Q: A tryptophan stands out among the helical residues of this DUF6879 domain-containing protein from Actinomycetes. What would a minibinder need to bind it?

The target sequence: MESISPEQRSALLWAGRPFLKLELRDSYAIDDALFDAWRRGDDRAVADSMAPWLKQVETVKAAGLRLRRVRVVSEPLSQYQRTLFDISHFGVDAGEELRWLPRRLVSGLPLPGNDTFVMDDLVMFNVHGGNDEQVEIQLDRDPDLVEFCRNAFESAWDLATPHHEYKPA

The starting minibinder: MDYDDLRPEEFIEELDVEDYDVYVFTDKDGNTLYVFIDKDDPDDAVAFVKPKGSEFMFYVDVDYRELLEQR

A: Replacements in the binder offer clues, with each variant compared against the incumbent, the best design so far. All structures and binding outcomes here are computed, not measured.

Q: Y34F removes a hydroxyl from the binder's third strand. The start has no reliable placement, so the tyrosine's partners are unknown. Is predicted binding stronger or weaker?

A: Weaker, though the comparison is uncertain because neither design docks convincingly. No contacts explain it, and the start remains the incumbent.

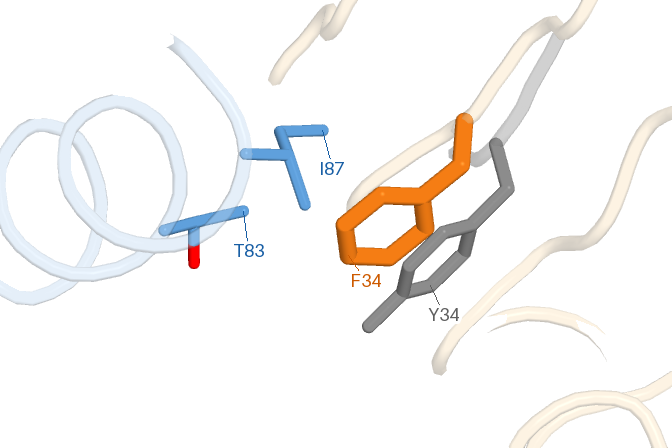
Y34F near target T83 and I87, with the old binder overlaid on the new pose, the old side chain gray, the new orange and target residues blue. Dashes in these pictures mark polar contacts in a single prediction; a bond that most other predictions lack is treated as absent in the text.

Q: K50L/F56N/M57L/F58M changes the fourth strand and following loop, also without known partners. Does it make the modelled association less stable?

A: Yes, with the same doubt. The variant finds no dependable position, and no single replacement can be blamed.

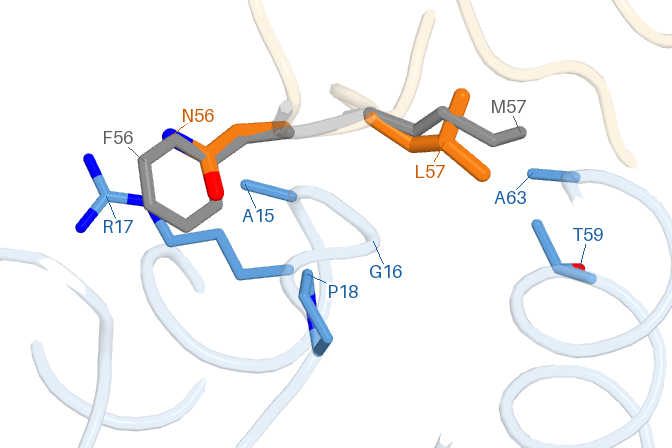
M57L and F56N, overlaid near target A15, R17 and T59.

Q: Y34F/K50R/F56S/Y64W spans two strands, the loop and the helix, again with no established contacts. Does it render the binder less effective in the prediction?

A: No, more effective, and a credible pose appears. Binder F34 rests against target E7 and S10, while R50 forms a salt bridge with E7 and a hydrogen bond to S10. Binder S56 touches target P52 and hydrogen-bonds to Q56; W64 has no lasting partner. Charge pairing and polar bonds plausibly fix the orientation, but the credit belongs to the combination, which becomes the incumbent.

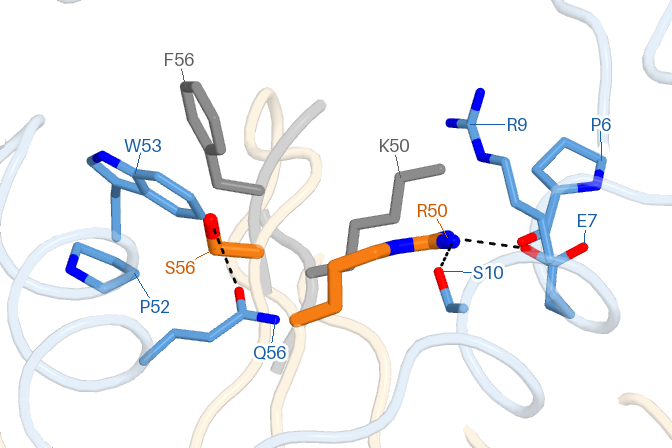
F56S and K50R with target E7, S10, P52 and Q56.

Q: F34W enlarges the ring lying against target E7 and S10. Is binding expected to be stronger or weaker?

A: Much weaker, and the placement becomes unreliable. Tryptophan's double ring may be too bulky to sit against this helix.

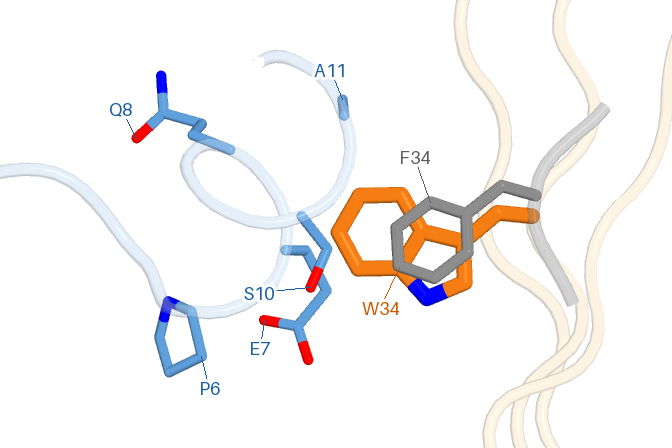
F34W, overlaid on the earlier pose beside target E7, S10 and A11.

Q: Y20G strips a second-strand side chain that has no consistent target contact. Does the computed association become less stable?

A: Yes, far less, with no trustworthy docking. Glycine favors strands poorly and leaves a gap, so the binder's sheet may suffer.

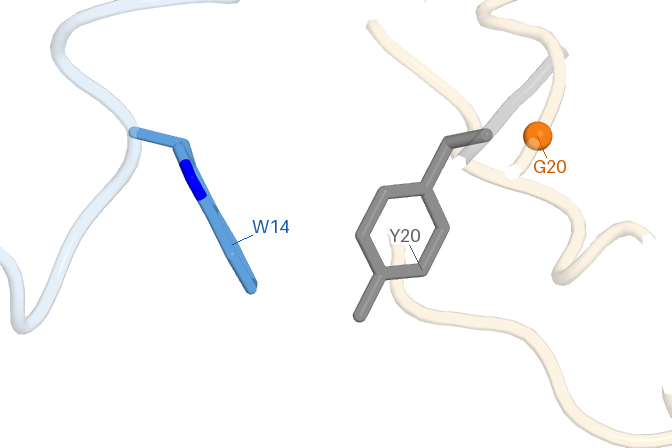
Y20G, overlaid near target W14.

Q: F58T changes a loop residue that leans on target P52 and K55. Is the binder predicted to be less effective?

A: Yes, far less, and its position is no longer clear. Small, polar threonine probably cannot cover the proline ring and lysine's hydrocarbon stem as phenylalanine does.

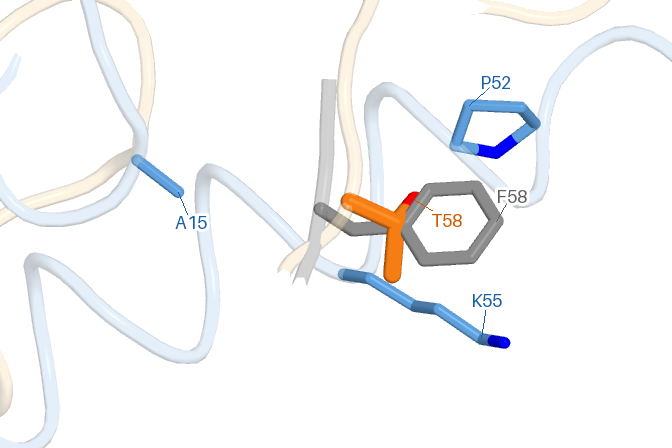
F58T, overlaid near target P52 and K55.

Q: L67I swaps isomers in the binder's helix, where the leucine has no regular target partner. Stronger or weaker in the model?

A: Stronger, so this variant becomes the incumbent. The isoleucine has no regular partner either, leaving the gain unexplained by contacts.

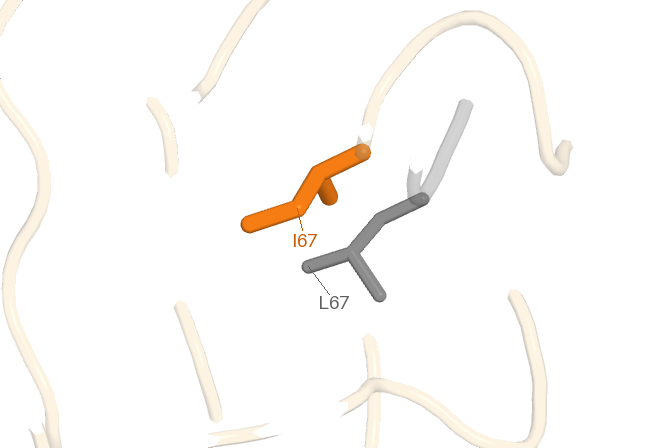
L67I, with no target residue close enough to draw.

Q: Consider F36L/P51F/M57S/F58D. Third-strand F36 touches target A11 and W14. In the loop, P51 meets target P52, M57 meets S10 and W14, and F58 meets P52 and K55. Is the predicted association less stable?

A: Yes, far less, without a convincing arrangement. Shrinking two partners of the target's tryptophan and putting charge on a greasy contact could both hurt, but the four effects cannot be separated.

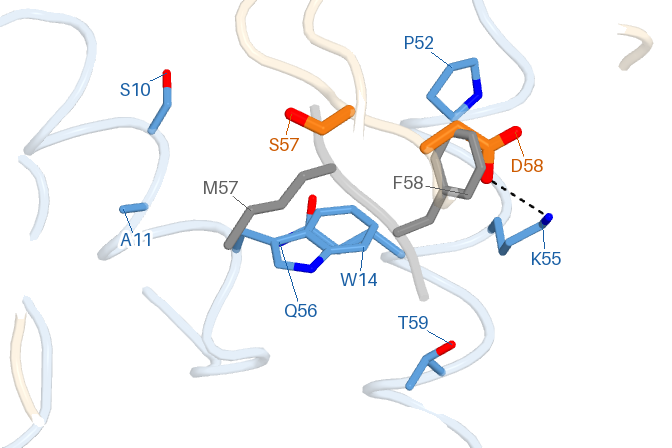
M57S and F58D with target S10, W14, P52 and K55.

Q: L15T alters a first-strand leucine nestled against target E7 and Q8. Does that leave the modelled binder less effective?

A: Yes, much less, and the docking turns uncertain. Those polar target residues have hydrocarbon stems, which leucine likely covers better than the shorter threonine.

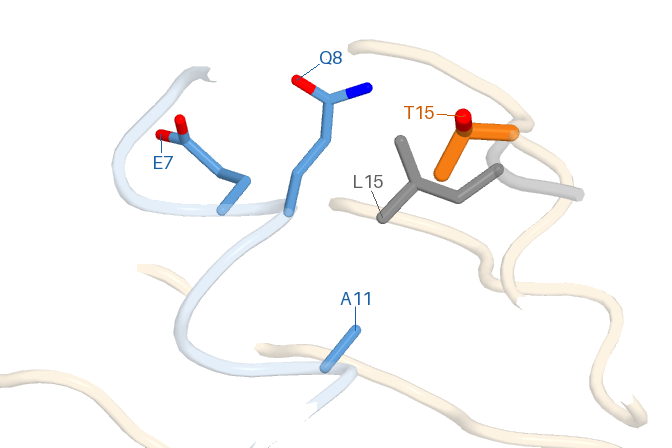
L15T with target E7, Q8 and A11.

Q: R50K restores the original lysine. The arginine pairs with target E7 and hydrogen-bonds to S10 and the backbone of P6. Is computed binding stronger or weaker?

A: Much weaker, with no secure placement. Positive charge alone seems insufficient: arginine's broad guanidinium group can serve several partners at once, which lysine does less readily.

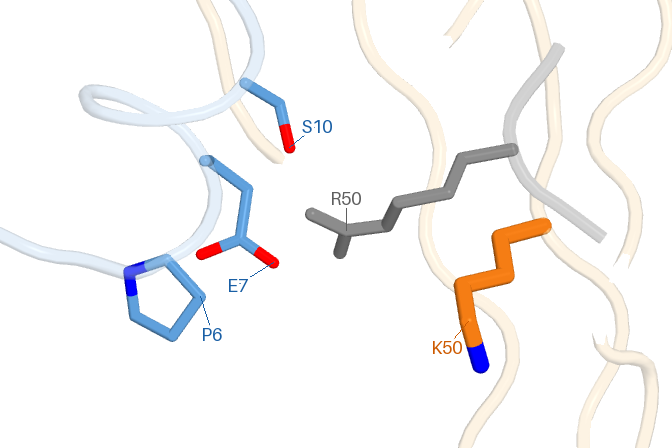
R50K, overlaid near target P6, E7 and S10.

Q: D5N neutralizes a binder loop residue with no persistent target contact. Is the association expected to become less stable?

A: Yes, far less. The pose becomes doubtful, for reasons the contacts do not reveal.

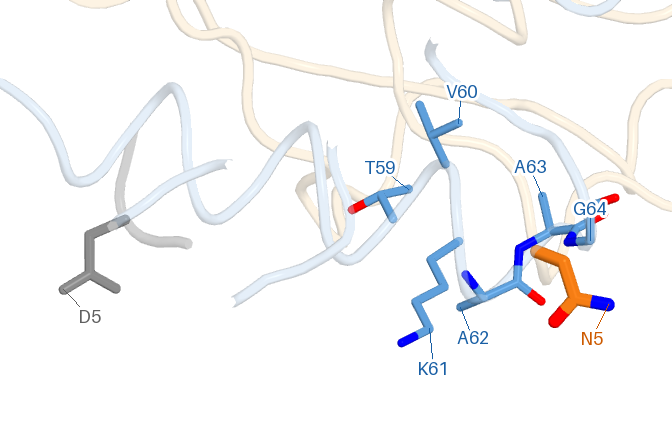
D5N, overlaid near target T59, K61 and A63.

Q: F48L trims a fourth-strand residue lying against target W14. Does it make the binder less effective in the model?

A: No, more effective. Leucine still touches W14, and binder V46 now reaches it too. The smaller side chain may let the tryptophan settle closer to the sheet. This variant is the new incumbent.

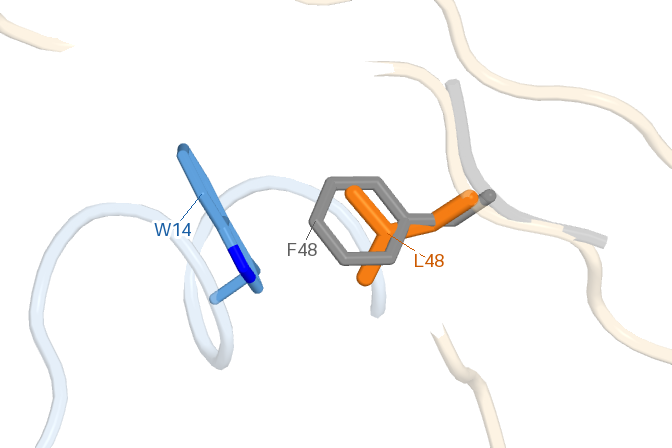
F48L with target W14.

Q: V17I adds a carbon to a first-strand valine that sits against target A11 and L12. Stronger or weaker, as predicted?

A: Much weaker. The binder adopts a different pose, with I17 touching target Q8 and L12 and making a backbone hydrogen bond to Q8. The extra bulk may make the earlier fit less comfortable.

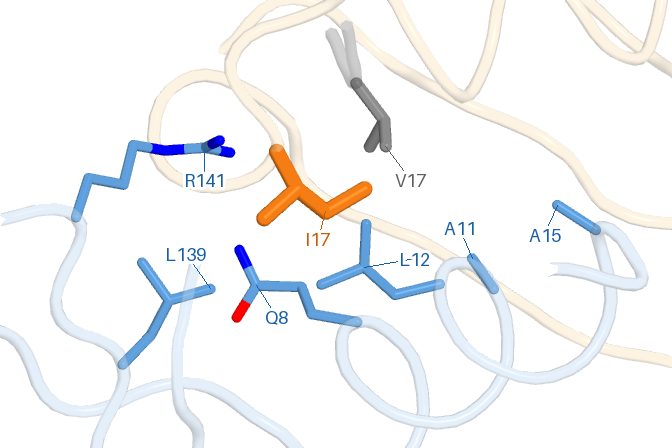
V17I with target Q8, A11 and L12.

Q: L15V/V17I/V46I/F58L keeps four positions hydrophobic. Binder L15 touches target E7 and Q8, V17 touches A11 and L12, V46 touches W14, and F58 touches P52 and K55. Is the modelled association less stable?

A: Yes. Binder V15 reaches only target Q8, while the other three keep their partners, so isoleucine can be accommodated at 17 in this setting. Binder E13 gains a hydrogen bond to target S5. However, binder E18 loses target A15 and its salt bridge with R141, and binder Y59 loses target T59. The combined shape changes may loosen the interface's edges.

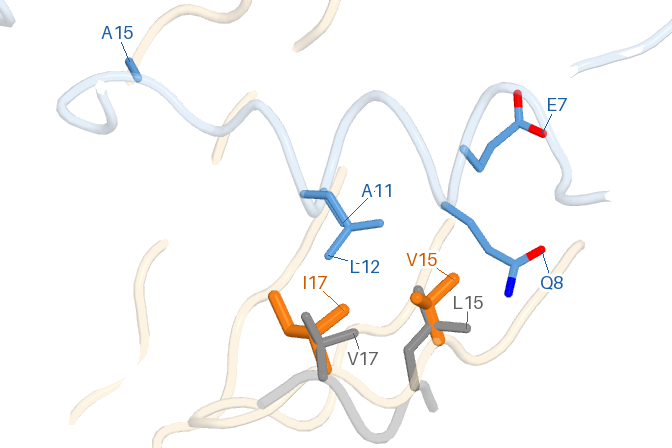
V17I and L15V with target E7, Q8, A11 and L12.

Q: S56A removes the hydroxyl from a loop serine tucked against target P52, W53 and Q56. Is the binder expected to be less effective?

A: Yes, far less, and it lacks a dependable position. The hydroxyl may support the loop's shape or a polar contact, although its earlier hydrogen bond to target Q56 is not seen in the incumbent.

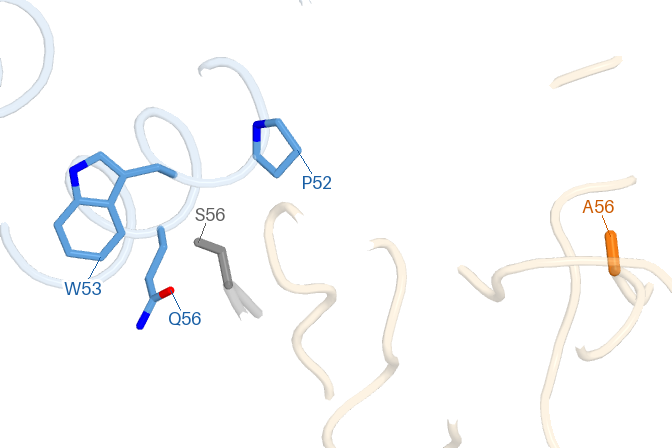
S56A, overlaid near target P52, W53 and Q56.

Q: L68I changes a helix leucine that has no sustained contact with the target. Is predicted binding stronger or weaker?

A: Much weaker, with the docking unresolved. Contacts offer no reason, though packing within the binder might differ between the neighbouring positions 67 and 68.

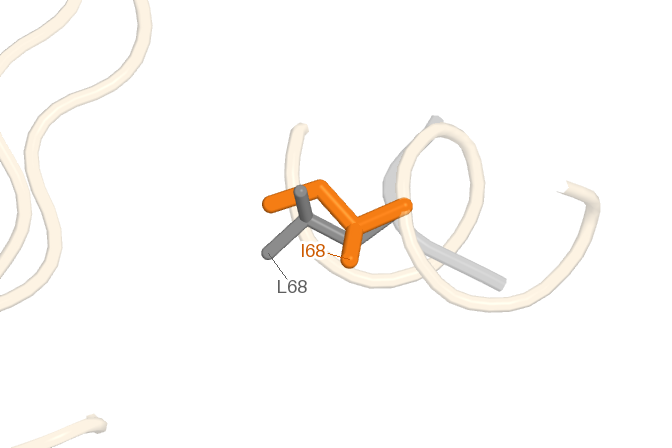
L68I, overlaid on the earlier pose with no target residue close enough to draw.

Q: Y59F alters a loop tyrosine that touches target W14 and T59 and hydrogen-bonds to W14. Does the computed association become less stable?

A: Yes, far less, and no reliable arrangement remains. Since the ring is retained, the missing hydroxyl and its hydrogen bonding are the likely cause.

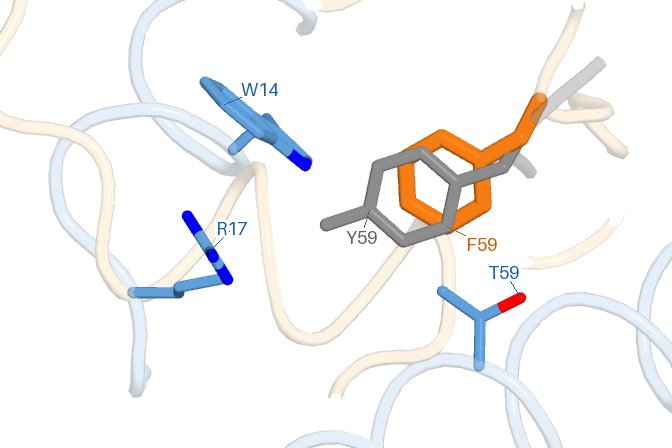
Y59F, overlaid near target W14, R17 and T59.

Q: D5N comes up again, now with L48 in the binder and the loop aspartate still lacking a steady target partner. Is the binder predicted to be less effective?

A: Yes, far less, and the placement is again uncertain. The aspartate might support the fold or the overall charge balance, but contacts cannot say.

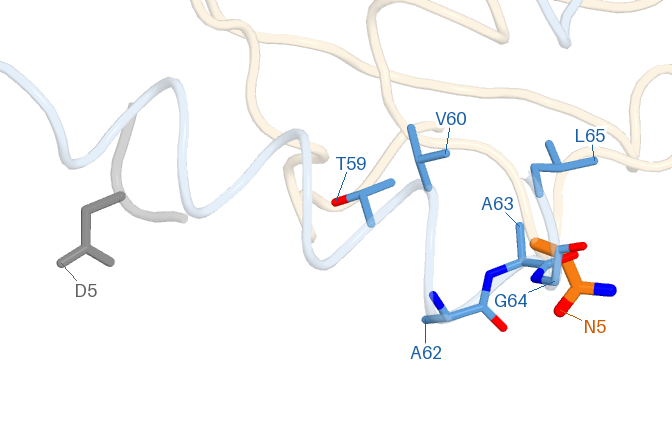
D5N, overlaid near target T59, A63 and L65.

Q: Which design is best overall?

A: The incumbent carrying Y34F/F48L/K50R/F56S/Y64W/L67I. It has a confident modelled interface and is predicted to bind far better than the start.

Its sequence: MDYDDLRPEEFIEELDVEDYDVYVFTDKDGNTLFVFIDKDDPDDAVALVRPKGSESMFYVDVDWREILEQR

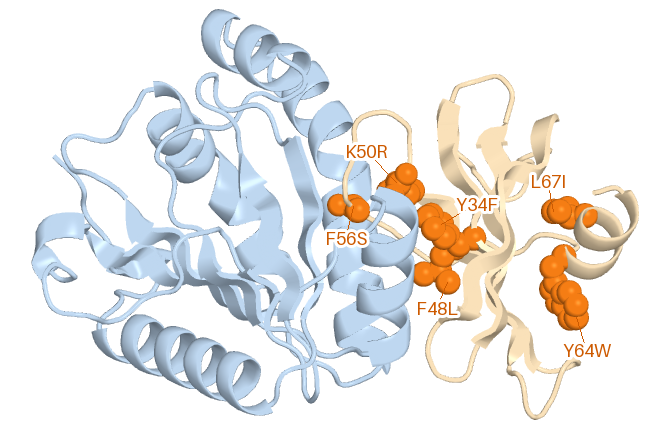
The final complex, with the target pale blue, the binder pale orange and side chains that differ from the start as orange spheres.

Q: What does this target want from a binder?

A: The predictions favor a largely hydrophobic cradle around target W14, made of binder Y20, F36, V46, L48, M57 and Y59. Leucine is preferred to phenylalanine at 48, and tyrosine, with its hydroxyl, at 59.

Along the same target helix, they favor closely fitted nonpolar side chains, binder L15, V17 and F34, and an arginine at 50 to engage target P6, E7 and S10. Salt bridges from binder E18 to target R141 and binder E55 to target R9 accompany these, though neither is tested alone. Against the target helix beginning at P52, the preferences are serine at binder position 56 and phenylalanine at 58.

The predictions discourage extra bulk at binder positions 17 and 34, small polar residues at 15 and 58, glycine at 20, lysine at 50, and loss of the hydroxyl at 56 or 59. They also favor keeping binder D5, I67 and L68, so a residue without steady target contacts is not necessarily free to change.